Student: What surface does this minibinder cover? The target is a thermonuclease family protein from Betaproteobacteria.

Target sequence: MRLAGIDAPEKKQDFGGRSRQSLSELVFQKPVRIEYTKTDRYGRIVGKVMVNNIDASLEQLKRGMAWHYKAYEREQSLVDRALYAQSETDAQRAGRGLWQDPSPIPPWEFRKMR

Starting binder: QDLKAKFRKARRSDKRLRFDFRLRIDDGDDAFDVIERAMRLLRRFFRLLPGAKGTLEFDPSKGRFRMDLEFPAD

In silico complex, binder last:
């Protein structure tokens, strides 16, 4: 499940349900704002998903609920690119969320198993 | 539908548009499903207007959306 700079576990993948629940809790009864900045060459939206001034994608990385989508780095500001990468690394080192698994399967590899 | 006409009118007379939409929310949808659908809706809109910027605001538990578009000069 790809969302603004991150790739979350698929619904049927390990931690997929937890990742979706985490996002649901984050946005519960709150307005979500998608700040659209541009479209990439593949027609994909480049933007941020905001909840009460919190970058939802960044929060999912901090919680260990998603992977930093590195193929998207070229579309991110240098500040966001560094923040997303560091937040993923911190979650890995702390064993948060999906990083409780020592060998988690990335969602882009899981999708190939089909 | 009348979406292309609304875009043409906005470009001629105003550099901003606001749309309010309803989107079907299925009982089995979670926040990811709703946000993903919203992203697809944005992609469809912005294919008609490359270079436009904007925001889409919504509550994932409700089917109402507010979109504000800003067009580039010229």
């Amino acid at each position: 499940m790809r969302l603004a700079g991150i790739d979350a576990p698929e619904k049927k993948q390990d931690f997929g349900g937890r990742s979706r629940q985490s996002l649901s809790e984050l946005v519960f009864q709150k307005p979500v704002r998608i700040e659209y900045t541009k479209t990439d060459r593949y027609g994909r939206i480049v933007g941020k998903v905001m909840v009460n001034n919190i970058d939802a994608s960044l929060e999912q990385l901090k919680r260990g609920m998603a992977w930093h989508y590195k193929a998207y780095e070229r579309e991110q500001s240098l500040v966001d690119r560094a923040l997303y990468a560091q937040s993923e690394t911190d979650a890995q080192r702390a064993g948060r969320g999906l990083w409780q698994d020592p060998s988690p399967i990335p969602p882009w590899e899981f999708r190939k198993m089909r | 539908q009348d979406l292309k006409a609304k875009f043409r009118k906005a470009r001629r007379s105003d550099k901003r548009l606001r749309f309010d939409f309803r989107l079907r929310i299925d009982d089995g949808d979670d926040a990811f499903d709703v946000i993903e659908r919203a992203m697809r809706l944005l992609r469809r809109f912005f294919r008609l207007l490359p270079g436009a910027k904007g925001t889409l605001e919504f509550d994932p538990s409700k089917g109402r959306f507010r979109m504000d578009l800003e067009f580039p000069a010229d």

Tutor: It covers a largely hydrophobic patch, including target Leu23, Val27, Val32, Ile34 and Ile45, with Arg20 at one side. The binder's second helix lies against this patch, and its second strand pairs with the target strand running from Val32 to Tyr36. Structures and outcomes here are computed by a prediction model, with nothing measured in a lab.

Student: With the starting binder as the reference, what happens on mutating its Asp30 to Ser and Arg43 to Gly?

Tutor: The predicted effect is negative. Asp30, in a loop, forms a salt bridge with target Arg20, while Arg43, in the second helix, rests against target Gly43 and Ile45. The new design has no reliable placement. Lost charge or a helix loosened by glycine could be responsible, but the two cannot be separated here.

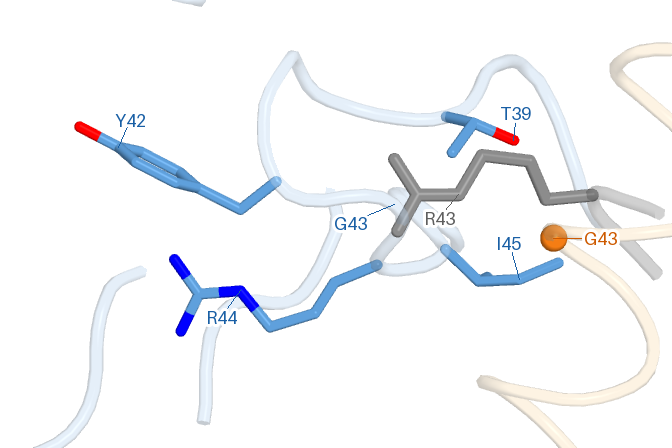
Binder Arg43 to Gly near target Gly43 and Ile45, with the old side chain gray, the new one orange and target residues blue. Dashes in these pictures mark polar contacts in a single prediction; the text counts only contacts that most of the models share.

Student: What about binder Lys53 to Gln, in the second strand?

Tutor: Predicted affinity is about the same. Both side chains only graze target Tyr36 and Thr37, so the charge seems to contribute little. The reference stays.

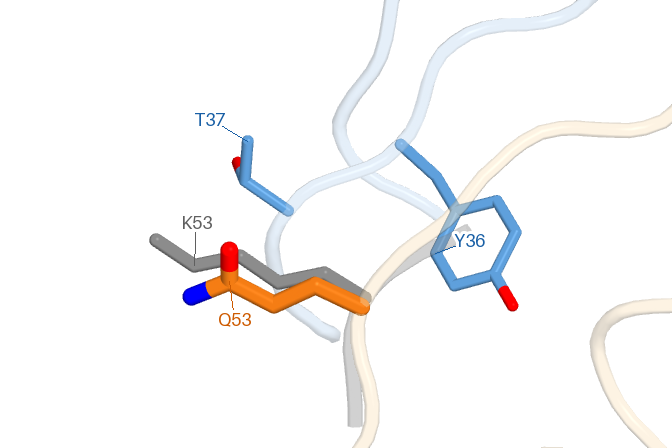
Binder Lys53 to Gln beside target Tyr36 and Thr37.

Student: And binder Glu36 to Gln, in the second helix?

Tutor: It is predicted to be harmless, with no gain either. Glutamate brushes target Met1, whereas glutamine hydrogen-bonds to the backbone of target Arg2. A new hydrogen bond need not help, perhaps because it replaces bonds to water. Glu36 stays.

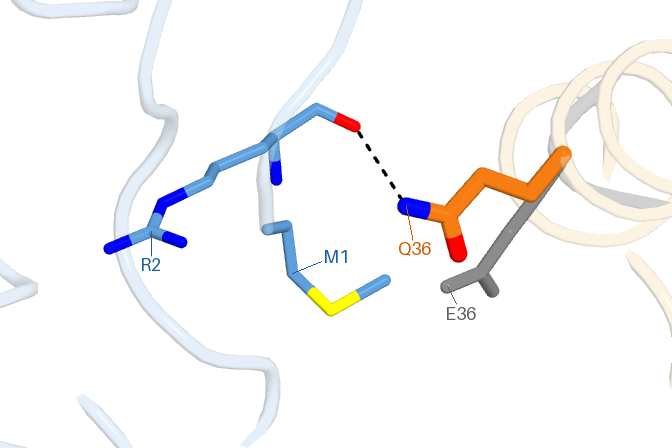
Binder Glu36 to Gln near target Met1 and Arg2.

Student: Suppose binder Phe46 goes to Trp and Phe58 to Gln together.

Tutor: The modelled interface deteriorates sharply. Phe46, in the second helix, lies against target Tyr36. Phe58, in the second strand, covers target Val32 and Ile34 and makes a backbone hydrogen bond with that valine. The design has no dependable pose. Extra bulk at 46 or a polar group at 58 might explain it, but neither is isolated.

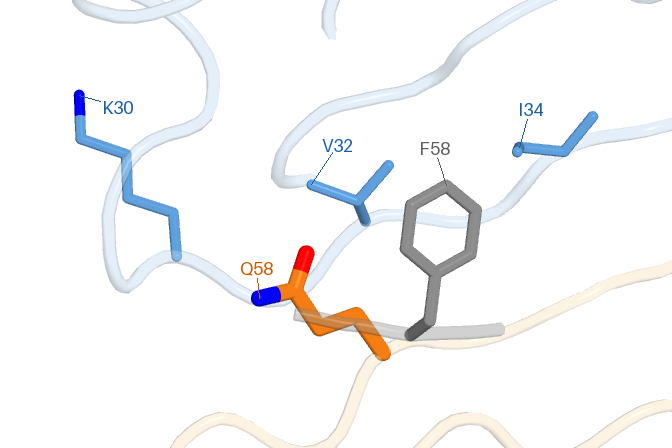
Binder Phe58 to Gln near target Val32 and Ile34.

Student: How does binder Lys53 to Arg fare?

Tutor: The modelled interaction is essentially unchanged. Arginine settles against target Thr37, which lysine only skims. Together with the glutamine result, this suggests a tolerant position. The reference keeps lysine.

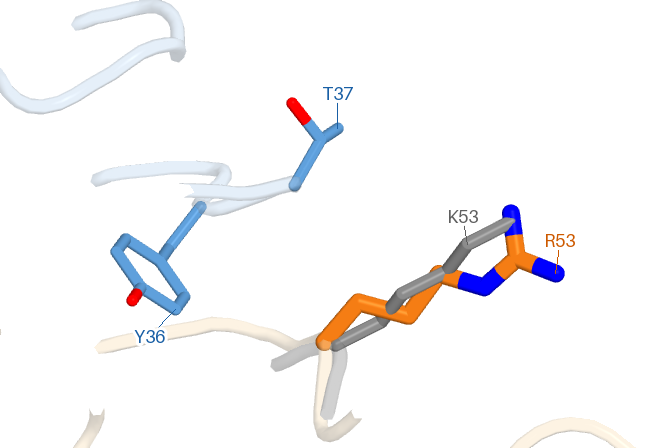
Binder Lys53 to Arg beside target Tyr36 and Thr37.

Student: What does binder Ile35 to Ala do?

Tutor: It is predicted to be very harmful. From the second helix, isoleucine reaches lightly toward target Leu3, Leu23, Ile34 and Val49. With alanine, the binder cannot be placed with confidence. Although those contacts are slight, isoleucine probably fills a hydrophobic space that a methyl group leaves empty.

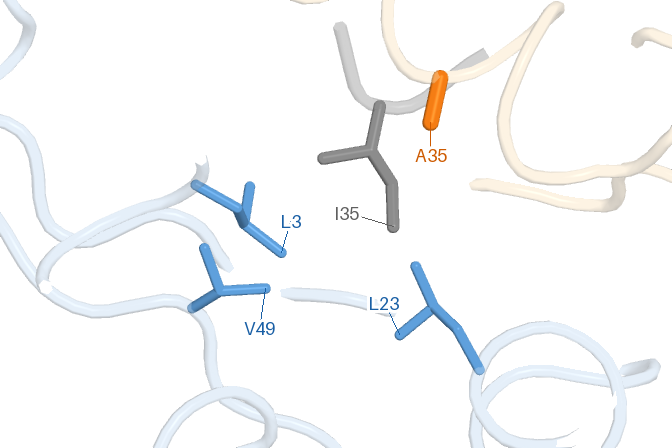
Binder Ile35 to Ala near target Leu3, Leu23 and Val49.

Student: And binder Phe58 to Ile, on its own?

Tutor: Predicted affinity decreases, and the pose becomes uncertain. Isoleucine is hydrophobic and suits strands, so those properties seem insufficient. A flat ring may cover target Val32 and Ile34 better than a short, branched chain.

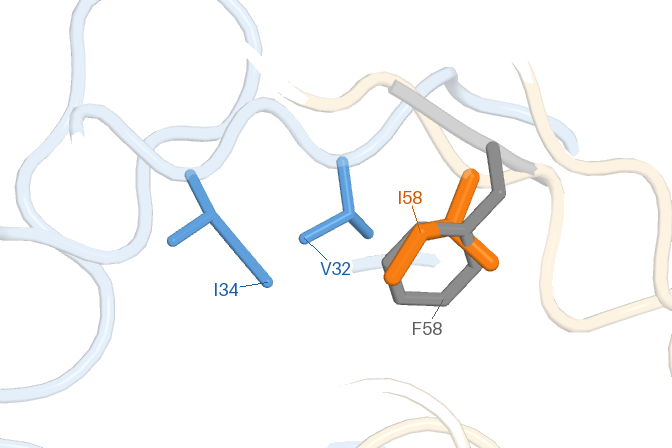
Binder Phe58 to Ile near target Val32 and Ile34.

Student: What about binder Asp30 to Tyr?

Tutor: The modelled interaction gets much weaker, and no trustworthy pose emerges. Tyrosine cannot reproduce the salt bridge to target Arg20, and its bulk may also suit the loop poorly.

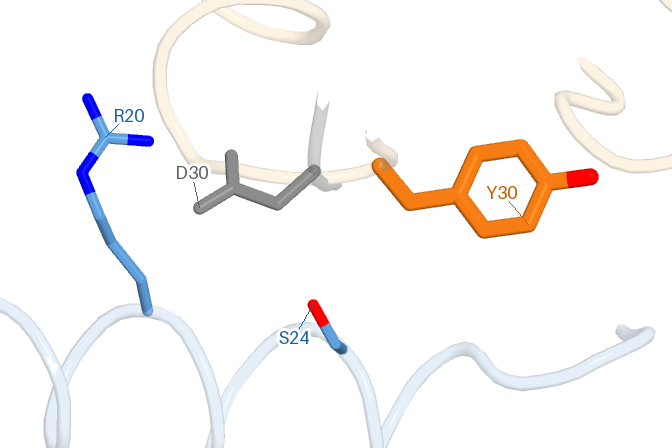
Binder Asp30 to Tyr near target Arg20 and Ser24, with the variant laid onto the earlier design's pose.

Student: And binder Ile35 to Ser?

Tutor: The predicted effect is strongly negative, with no settled placement. Serine is small like alanine, and polar too. Both results suggest that the space near target Leu3, Leu23 and Val49 needs a substantial nonpolar side chain.

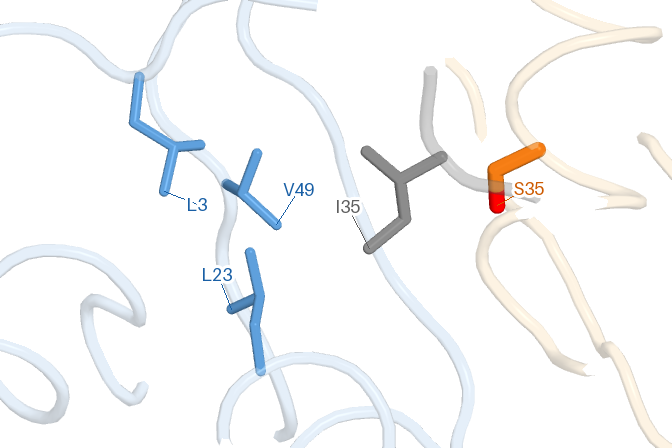
Binder Ile35 to Ser near target Leu3, Leu23 and Val49.

Student: What comes of binder Ala31 to Ser with Phe32 to Val, both in the second helix?

Tutor: The modelled interface improves, and this becomes the reference. Alanine sits against target Leu23 and Ser24, while serine lightly meets target Ser24, Val27 and Phe28. Phenylalanine contacts target Met1, Leu3, Ala8, Arg20 and Leu23. Valine keeps Met1, Arg20 and Leu23 and adds Ser24.

Elsewhere, binder Ile35 gains contact with target Val27, binder Glu36 with target Met1, and binder Asp59 with target Gln29. Removing the ring may let the helix seat differently, though neither mutation can take the credit alone.

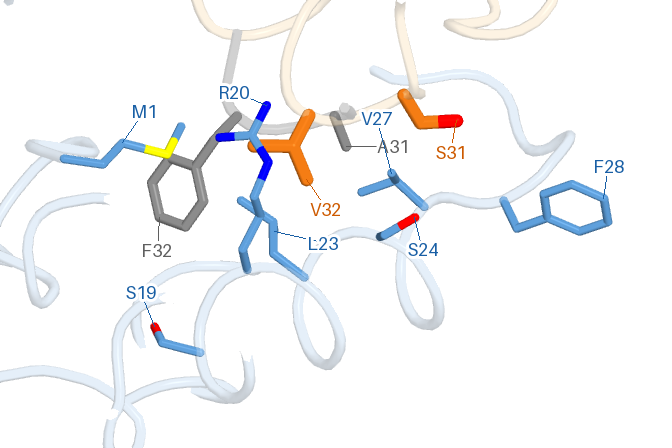
Binder Ala31 to Ser and Phe32 to Val near target Met1, Arg20, Leu23, Ser24 and Val27.

Student: On that reference, what does binder Phe58 to Tyr do?

Tutor: The predicted effect is neutral, so phenylalanine stays. Tyrosine retains the backbone bond to target Val32 but loses the close packing against target Val32 and Ile34. Binder Asp30 gains a hydrogen bond to target Ser24, binder Ile35 trades target Val27 for Met1 and Val32, and binder Leu42 loses target Ile34 and Ile45. These shifts may cancel out. Given the isoleucine result, an aromatic ring seems preferred, though target contacts alone don't show why.

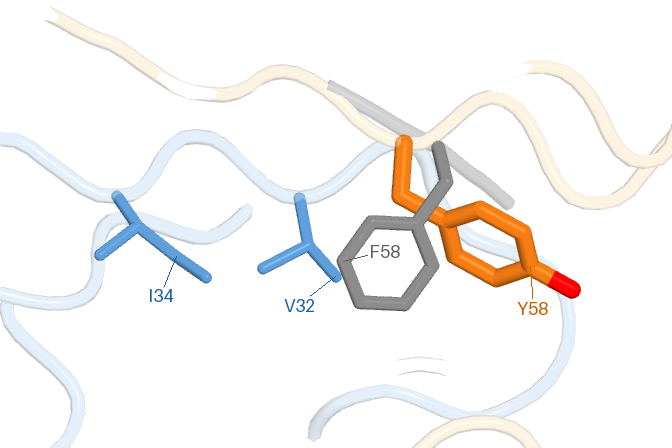
Binder Phe58 to Tyr near target Val32 and Ile34.

Student: How about binder Asp59 to Ser, in the loop after that strand?

Tutor: Predicted affinity hardly moves. Aspartate leans on target Gln29, whereas serine just brushes target Lys30. The Gln29 contact appears dispensable, and the reference is unchanged.

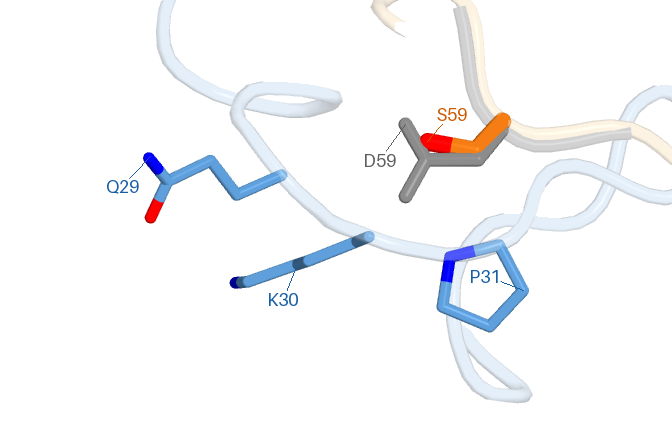
Binder Asp59 to Ser near target Gln29 and Lys30.

Student: And binder Asp30 to Pro?

Tutor: This is predicted to be very harmful, leaving the pose unresolved. Proline removes the charge and restricts the backbone. Every replacement tried here gives up the salt bridge to target Arg20, which makes its loss a plausible common cause, although serine comes with a second mutation.

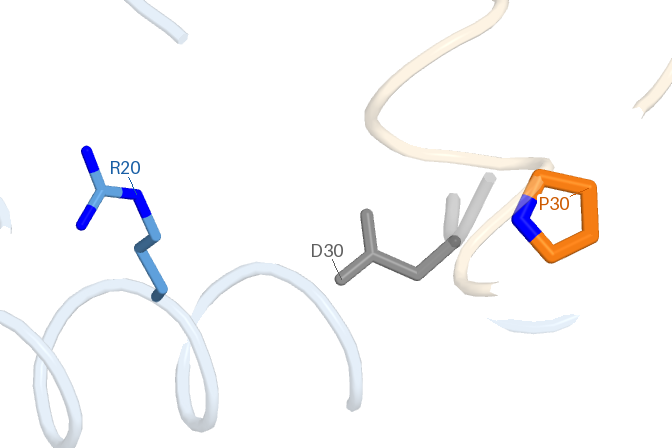
Binder Asp30 to Pro near target Arg20.

Student: What happens with binder Ile35 to Leu?

Tutor: The modelled interaction gets stronger, and leucine joins the reference. Isoleucine contacts target Val27, whereas leucine nestles against target Met1, Leu23 and Ile34. Binder Val32 loses its contact with target Met1. Unlike alanine and serine, leucine preserves the nonpolar bulk, and branching farther from the backbone probably fits this space better. It also tends to favor helices.

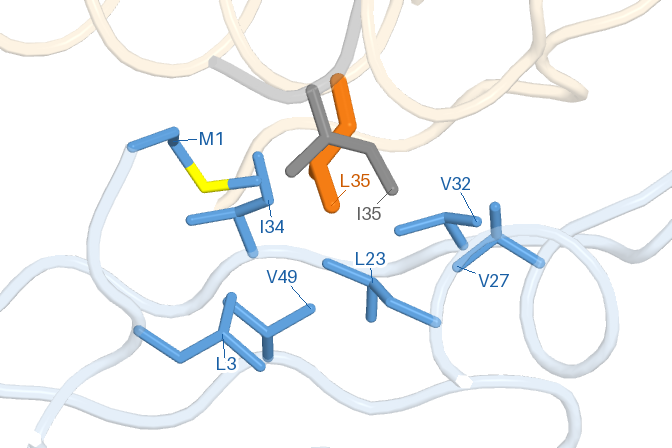
Binder Ile35 to Leu among target Met1, Leu23, Val27 and Ile34.

Student: What about binder Phe46 to Arg?

Tutor: Predicted affinity decreases, so the mutation is dropped. Arginine still lies against target Tyr36, and binder Leu35 gains target Val49, but binder Leu42 loses target Ile45. A flexible, charged chain may support this hydrophobic region less well than phenylalanine. The earlier tryptophan design cannot tell us whether other rings would do, since it also changes position 58.

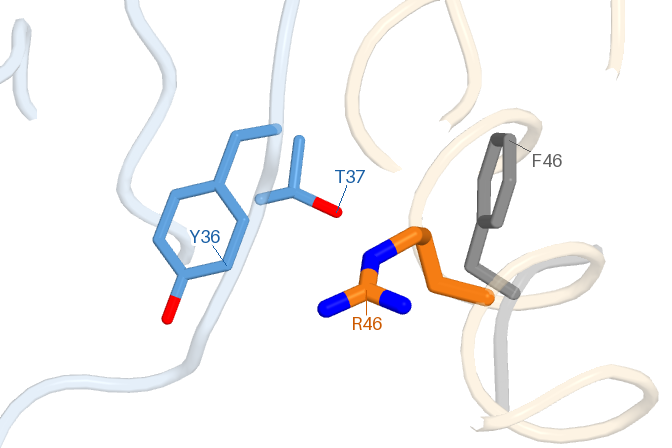
Binder Phe46 to Arg near target Tyr36 and Thr37, with the old binder laid onto the new pose.

Student: And binder Met39 to Phe, in the second helix?

Tutor: The modelled interface deteriorates greatly, so methionine stays. It contacts target Met1, Ile45 and Val49, and phenylalanine keeps these and adds Ile34. However, binder Asp59 loses target Gln29, and binder Pro60 loses target Val27. The rigid ring may push the binder out of position where flexible methionine can adapt.

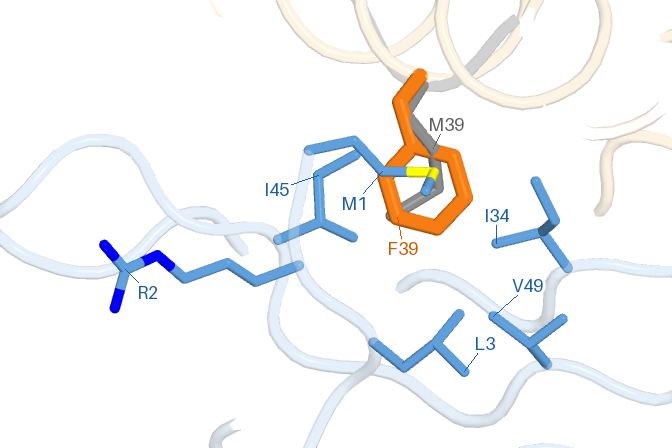
Binder Met39 to Phe among target Met1, Ile34, Ile45 and Val49.

Student: What does binder Arg64 to Lys do, in the third strand?

Tutor: It is predicted to be helpful, and it is carried forward. Neither side chain has a steady contact with the target, so the contacts don't explain the gain.

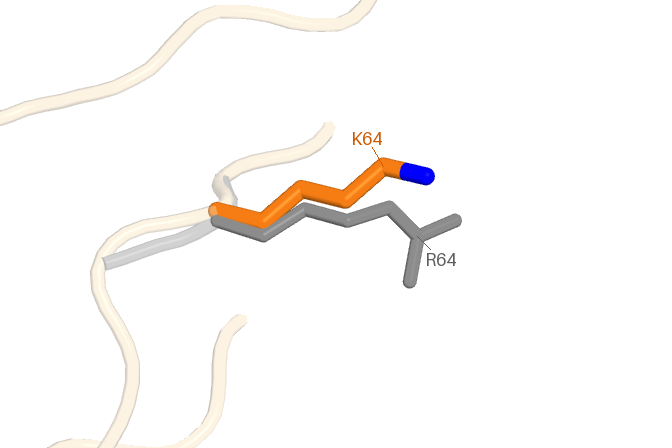
Binder Arg64 to Lys, with no target residue close enough to be drawn.

Student: Which design comes out best overall?

Tutor: That one, combining Ala31 to Ser, Phe32 to Val, Ile35 to Leu and Arg64 to Lys. Its modelled interface is confident and far better than the starting one.

Final binder: QDLKAKFRKARRSDKRLRFDFRLRIDDGDDSVDVLERAMRLLRRFFRLLPGAKGTLEFDPSKGKFRMDLEFPAD

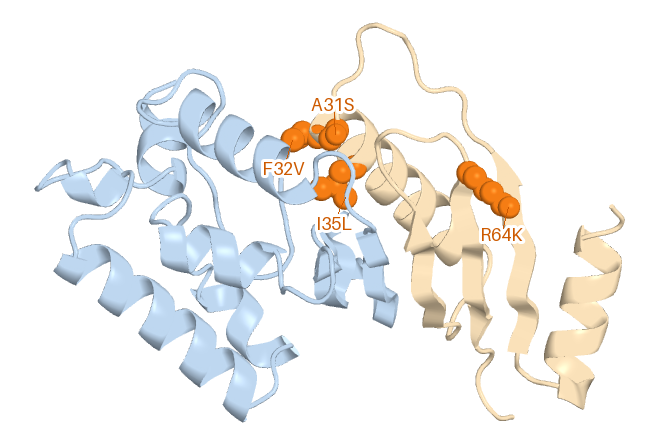
The whole final complex, with the target pale blue, the binder pale orange and side chains that differ from the start shown as orange spheres.

Student: So what does this target want from a binder?

Tutor: The predictions favor a helix that fits the hydrophobic patch closely. That means leucine at binder position 35, flexible methionine at 39, and serine and valine as a pair at 31 and 32. Binder Leu42 covers target Ile34 and Ile45, and binder Phe46 meets target Tyr36.

Alongside, binder Gly54, Leu56 and Phe58 make backbone hydrogen bonds to target Tyr36, Ile34 and Val32, with phenylalanine or tyrosine favored at 58. Aspartate is favored at binder position 30, facing target Arg20. Binder Asp33 also forms a salt bridge there, as does binder Glu57 with target Arg33, though neither is varied.

Binder positions 36, 53 and 59 tolerate the polar swaps tried, and lysine is favored at 64 for unclear reasons. The predictions argue against losing the acid at 30, small side chains at 35, phenylalanine at 39, arginine at 46 and isoleucine at 58.